Q: Which surface of the target does the binder cover?

A: The binder, a nanobody, covers strands, loops and a helical stretch of dihydrofolate reductase from Phyllobacteriaceae, mostly near the end of the chain. All structures and binding effects here are computed, and only experiments could confirm them.

Q: The target sequence is: MKHTVVRVMCAIGQSGQLGLDGGLPWEGNRAPIYRADVARFFELTRGHVLLAGPKTIASVPDYARTDRELVVVRSSMDPEETLSRFAGRIVFIGGGPPVWDAYARFVSHWDITRLPYDGPADRWFNPNWLLGKT

The starting nanobody is: QVQLVETGGGLVQPGGSLRLSCTASGFTFSTSIMTWYRQAPGKQRELVAVIAGPKNMRNYTDSVRGRFTISRDNTKNMVYLQMNSLKPEDTAVYYCNVIVDDSWGQGTQVTVSS

Predicted starting complex, target first:
Amino acid sequence: MKHTVVRVMCAIGQSGQLGLDGGLPWEGNRAPIYRADVARFFELTRGHVLLAGPKTIASVPDYARTDRELVVVRSSMDPEETLSRFAGRIVFIGGGPPVWDAYARFVSHWDITRLPYDGPADRWFNPNWLLGKT
Amino acid sequence: QVQLVETGGGLVQPGGSLRLSCTASGFTFSTSIMTWYRQAPGKQRELVAVIAGPKNMRNYTDSVRGRFTISRDNTKNMVYLQMNSLKPEDTAVYYCNVIVDDSWGQGTQVTVSS
């Protein structure tokens, strides 16, 4: 019997910083470690399903749009029903935090990169997600 | 290189207590998200407890809530799991980990038996 495998890949700052002003806290930082994180994300998700909110899907670079399945989710969609469409596939939940709130109970693995960012944030990683909760 | 060493396991009767310790090295400990997992014979490894962030937010799987307490000491790079009101179902090898690493220590055996 095939299951949908549900994973998250995300990056956090040193204190768990996840977002600032609707974007990444390190947005615009050109240091190689931040760019390498983005490259790793698209390499490791190649060939799989990337499920995320509309803004996140719209931000996917052109080189990564033809070698994976991109799925936009909205608050009106039922997570369990949505995931049932991808039996036998690996689905990466691409965030942001409201999408992770809705899907955390289905996630079997969190691949989290801790970056050297130590500045401000207005969104933090929620440790309840690791227990499938909000 | 991340290194994690678990200690404090043992044989205890139902209703008893144990305190597990985890010594961590090879990463910046004080702001890391630290976890405890356990693996019973024939079962998959499961997350038991998490402690995160500068606010020391804590959470637990439902089966241990109210009985187990995760804590940390940033001056010693240690994570603890205080286990009270132990039950036979808590019998497992217990592992600590940092959220971003695939390396595992050898774990520490907890056996709850009358």
């Amino acid at each position: 019997m095939k299951h949908t495998v549900v994973r998250v890949m995300c990056a956090i700052g040193q204190s768990g910083q996840l977002g600032l002003d609707g974007g990444l806290p390190w947005e615009g930082n050109r240091a190689p470690i931040y760019r390498a994180d983005v490259a790793r994300f698209f390499e490791l998700t190649r060939g799989h399903v990337l499920l995320a909110g509309p803004k996140t899907i719209a931000s996917v670079p052109d080189y990564a749009r033809t070698d994976r399945e991109l799925v936009v989710v909205r608050s009106s969609m039922d997570p369990e029903e949505t995931l049932s469409r991808f039996a036998g596939r690996i689905v990466f939940i691409g965030g942001g935090p409201p999408v992770w709130d809705a899907y955390a109970r289905f996630v079997s693995h969190w691949d989290i990169t801790r970056l050297p960012y130590d500045g401000p944030a207005d969104r933090w990683f929620n440790p309840n997600w690791l227990l499938g909760k909000t | 290189q991340v290194q994690l060493v678990e200690t404090g396991g043992g044989l205890v009767q139902p209703g008893g207590s144990l305190r597990l310790s985890c010594t961590a090295s090879g990463f910046t400990f004080s702001t890391s998200i630290m976890t405890w997992y356990r693996q019973a014979p024939g079962k998959q490894r499961e997350l038991v407890a998490v402690i995160a962030g500068p606010k020391n937010m804590r959470n637990y799987t439902d089966s241990v809530r109210g009985r187990f307490t995760i804590s940390r000491d940033n001056t010693k790079n240690m994570v603890y799991l205080q286990m009270n009101s132990l039950k036979p179902e808590d019998t497992a090898v217990y592992y600590c980990n940092v959220i971003v690493d695939d390396s595992w220590g050898q774990g520490t055996q907890v056996t709850v038996s009358s």

Numbering is sequential along each chain, and each variant is compared with the reference, the best design so far. What does the binder mutation T28D do?

A: Thr28 in CDR1 grazes the target's Gln14 and Arg114. Aspartate is predicted to weaken binding, and no reliable pose emerges. A negative charge near arginine is apparently not enough.

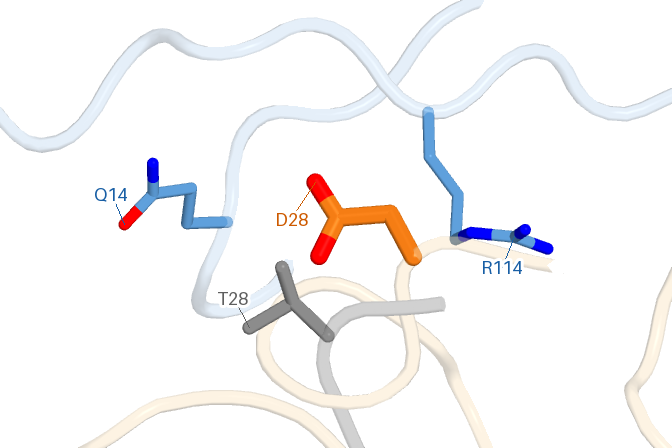
T28D near Gln14 and Arg114, with the old side chain gray, the new one orange and target residues blue. Each close-up shows one of several predicted models, with close polar atoms joined by dashes; some don't hold up in repeat predictions, and the text doesn't count them.

Q: What about I99W with V100G, in CDR3?

A: Ile99 rests against the target's Ile112, Phe125 and Leu130, and Val100 against its Ile112 and Thr113. The pair is computed to be unfavorable, leaving the pose uncertain. Tryptophan may be too bulky, though neither mutation is isolated here.

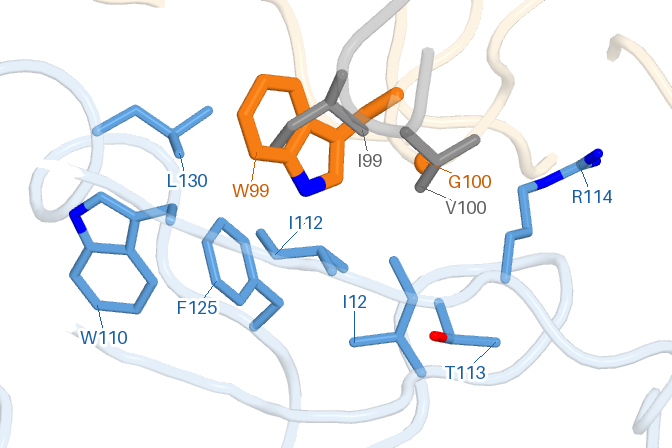
I99W and V100G near Ile112, Thr113, Phe125 and Leu130.

Q: And S32G with G53R?

A: Ser32 in CDR1 brushes the target's Arg114, while Gly53 in CDR2 has no lasting contact. Together they are predicted to be harmful. With no dependable pose, the cause is unclear.

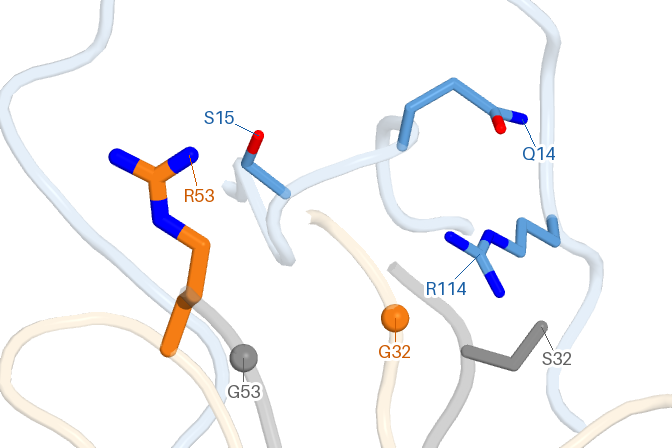
S32G and G53R with Gln14, Ser15 and Arg114.

Q: How does S32R with I99T fare?

A: Ser32 again starts beside the target's Arg114, and Ile99 on its three hydrophobic partners. This variant is predicted to destabilize the complex and has no clear placement. Charge repulsion or a hydroxyl in a greasy patch could be responsible.

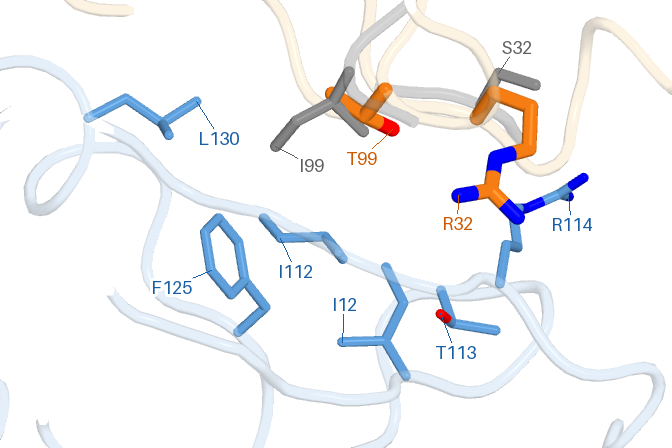
I99T and S32R laid onto the earlier design's pose, near Ile112, Arg114, Phe125 and Leu130.

Q: What about I99V alone?

A: It trims one carbon from the side chain touching the target's Ile112, Phe125 and Leu130. The mutation is predicted to strengthen binding, and this variant becomes the reference. Of those partners Val99 keeps only Ile112, so the gain may reflect an easier fit.

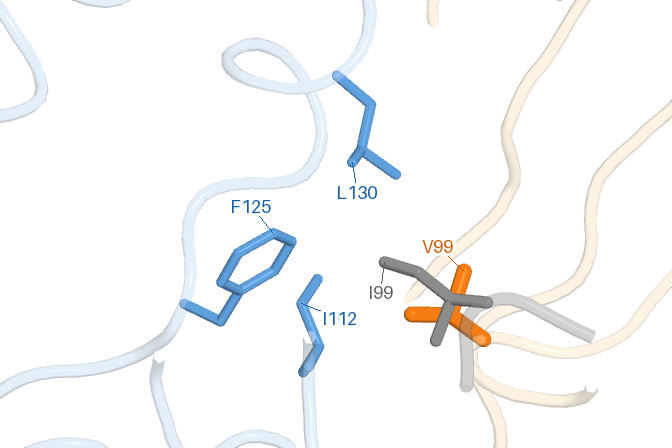
I99V beside Ile112, Phe125 and Leu130.

Q: And T31V with V100H?

A: Thr31 in CDR1 lies against the target's Ser15, and Val100 against its Ile112. The pair is predicted to stabilize the complex greatly, and both mutations enter the reference. Each position keeps its partner. The binder's Ile33 gains contact with the target's Pro127 as Ala52 loses it, and the binder's Val98 meets Arg114. The interface may settle better, but neither mutation can be credited alone.

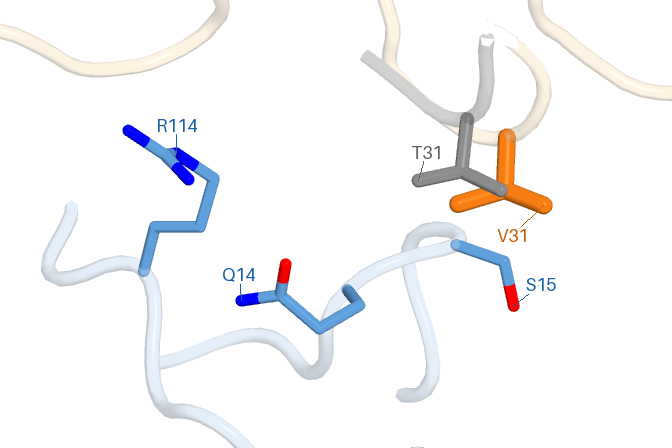
T31V near Gln14, Ser15 and Arg114.

Q: What happens with V50T and H100T?

A: Val50 in CDR2 sits on the target's Pro127, and His100 on its Ile112. The combination is computed to be highly unfavorable. Both threonines retain those partners and the binder's Ala52 regains Pro127, but its Asn59 loses the target's Leu131. Hydroxyls may suit these nonpolar partners poorly.

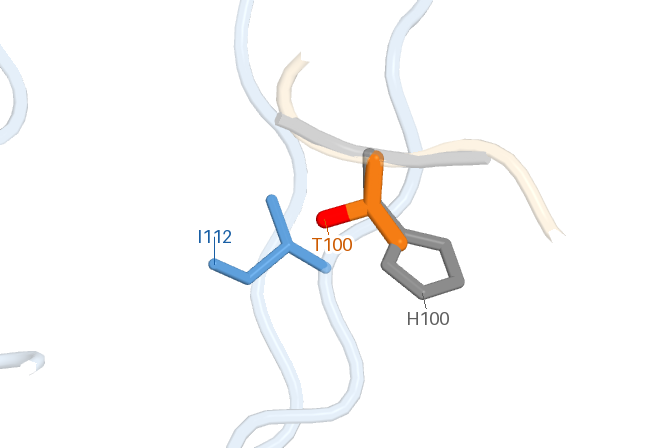
H100T beside Ile112.

Q: What about I33V with D101N?

A: Ile33 in CDR1 leans on the target's Pro127, and Asp101 in CDR3 just reaches its Arg114. Binding is predicted to weaken sharply, and the pose becomes unreliable. Reduced packing, the lost charge or both could matter.

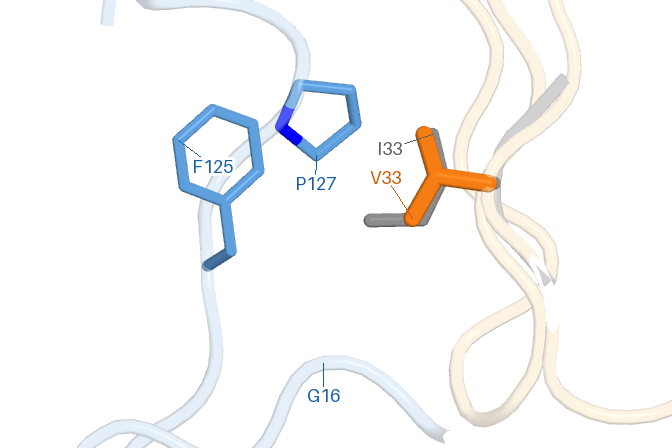
I33V near Gly16, Phe125 and Pro127.

Q: And V99L?

A: Val99 contacts the target's Ile112. Leucine is predicted to be very harmful and yields no trustworthy pose. Since isoleucine also trails valine, this spot seems to prefer a compact hydrophobic side chain.

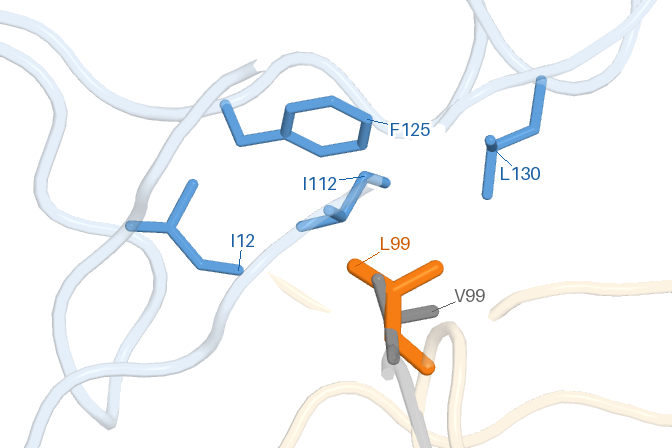
V99L among Ile12, Ile112, Phe125 and Leu130.

Q: What does D101A do?

A: It removes the carboxylate that skims the target's Arg114, a change computed to be unfavorable. Ala101 has no persistent contact, although the binder's Ala52 returns to Pro127. Aspartate may offer useful electrostatic attraction even without close packing.

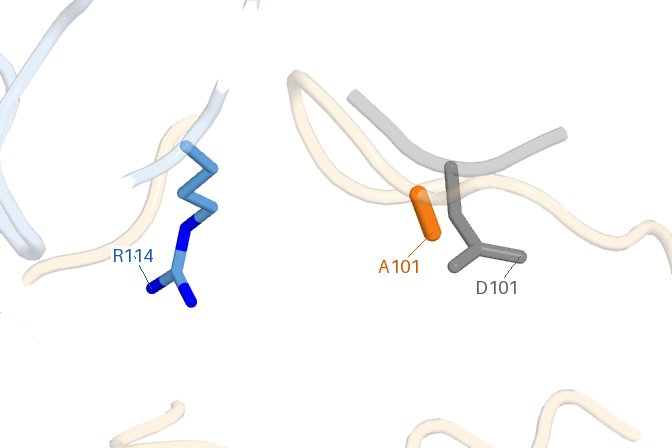
D101A near Arg114.

Q: How about V98T?

A: Val98 in CDR3 presses against the target's Arg114. Threonine is predicted to destabilize the complex severely, with no settled pose. The two side chains are similar in shape, so nonpolar character probably matters here.

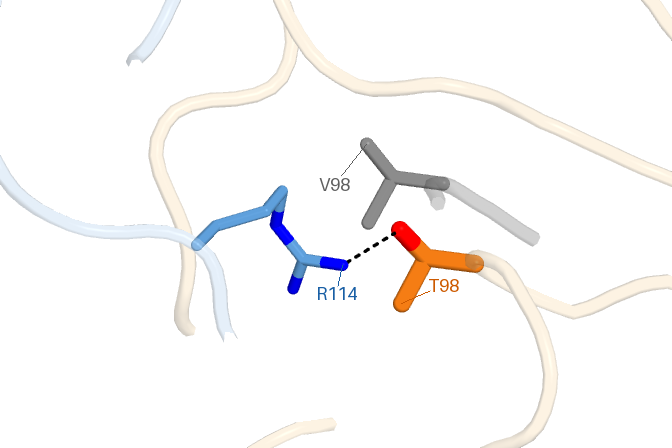
V98T near Arg114.

Q: And V50W with V98E?

A: These valines touch the target's Pro127 and Arg114, respectively. Replacing both is predicted to weaken binding greatly. The nanobody adopts a different pose, with Trp50 on Pro127 and Glu98 forming a salt bridge to Arg114. That bridge apparently cannot offset the added bulk or lost nonpolar packing.

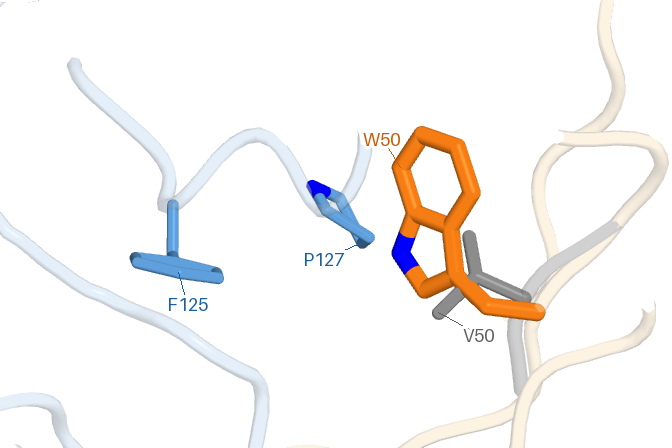
V50W near Phe125 and Pro127, with the old binder laid onto the new pose.

Q: What about F27I?

A: Phe27 in CDR1 makes only glancing contact with the target's Arg114. The mutation is computed to be strongly unfavorable, and no convincing pose remains. So light a contact hardly explains this; the ring may support the loop's shape.

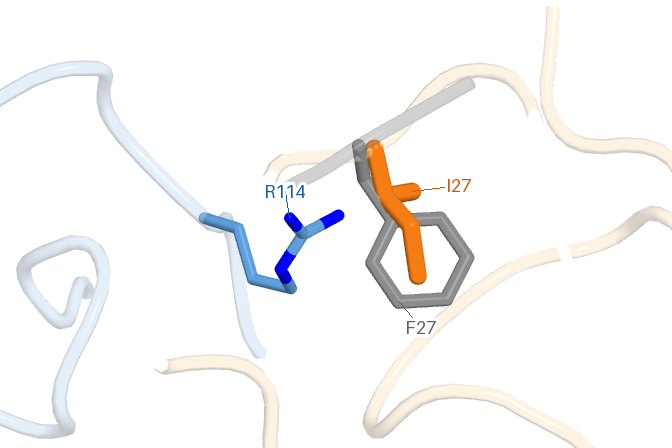
F27I near Arg114.

Q: How does A52D fare?

A: Ala52 in CDR2 scarcely reaches the target's Pro127. Aspartate is predicted to be helpful and joins the reference. Asp52 fits against Pro127, perhaps thanks to its longer reach, though the contacts show no role for its charge.

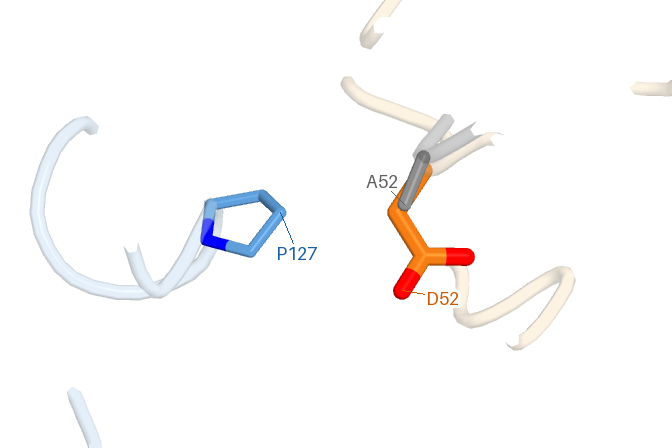
A52D beside Pro127.

Q: And H100G?

A: His100 rests on the target's Ile112. Removing its side chain is predicted to strengthen binding, making this variant the reference. Gly100 forms a backbone-to-backbone hydrogen bond with the target's Arg114. The binder's Thr28 also gains a backbone hydrogen bond to Arg114, while Ser32 loses a hydrogen bond to it. Glycine probably lets the main chains approach, which suggests tryptophan was the problem in the earlier I99W and V100G pair.

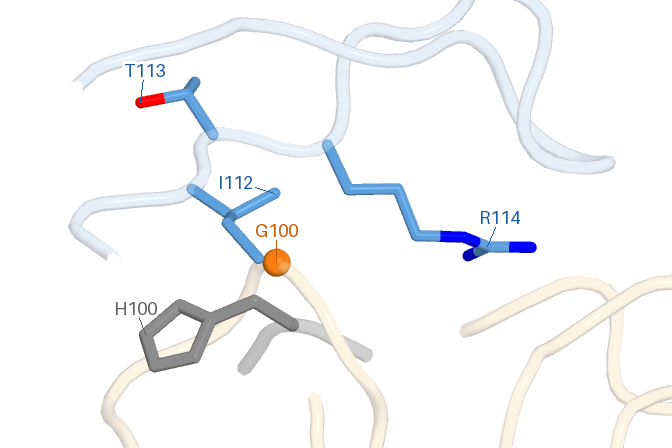
H100G near Ile112, Thr113 and Arg114.

Q: What does G100P do?

A: It replaces the glycine bonded to the target's Arg114 backbone, and is predicted to be very harmful. Pro100 lies against Ile112 and Arg114, but that hydrogen bond and Thr28's both disappear. Proline's rigid ring and missing amide hydrogen likely prevent the pairing.

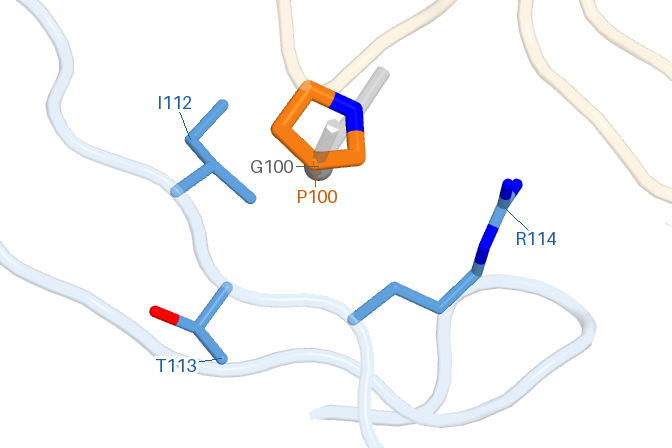
G100P near Ile112, Thr113 and Arg114.

Q: Which design comes out best?

A: The one carrying T31V, A52D, I99V and glycine at position 100. It is predicted to bind far more strongly than the start, with a confidently modelled interface.

Its sequence is: QVQLVETGGGLVQPGGSLRLSCTASGFTFSVSIMTWYRQAPGKQRELVAVIDGPKNMRNYTDSVRGRFTISRDNTKNMVYLQMNSLKPEDTAVYYCNVVGDDSWGQGTQVTVSS

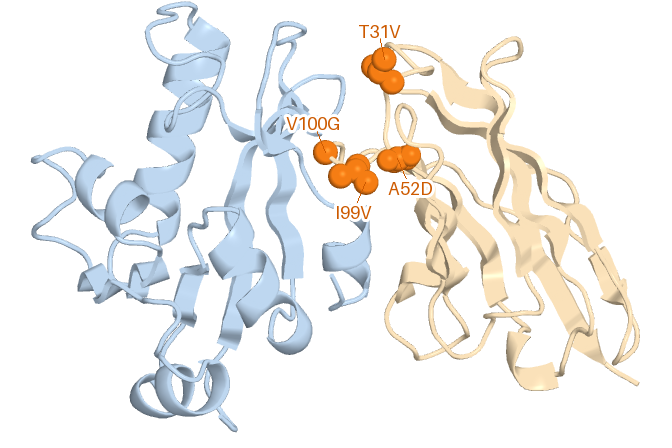
The final complex, with the target pale blue, the binder pale orange and side chains that differ from the start as orange spheres.

Q: What does this target want from a binder?

A: Around the target's Ile112 and Arg114, the predictions favor compact nonpolar valines at binder positions 98 and 99, then glycine at 100 for backbone pairing. They also favor keeping Phe27, Thr28 and Asp101 nearby. Val31 covers the target's Gln14 and Ser15, though its individual benefit is unknown.

The target's Pro127 takes hydrophobic packing from the binder's Ile33, Val50 and Met57, with aspartate preferred over alanine at 52. Other contacts persist but are untested by mutation: the binder's Leu47 on Leu130 and Leu131, its Asn59 hydrogen bond to Asn128, and its Asp62 salt bridge to Lys133.

The predictions argue against polar residues at 98, anything larger than valine at 99, proline at 100, and adding an acid merely because the target's Arg114 is close.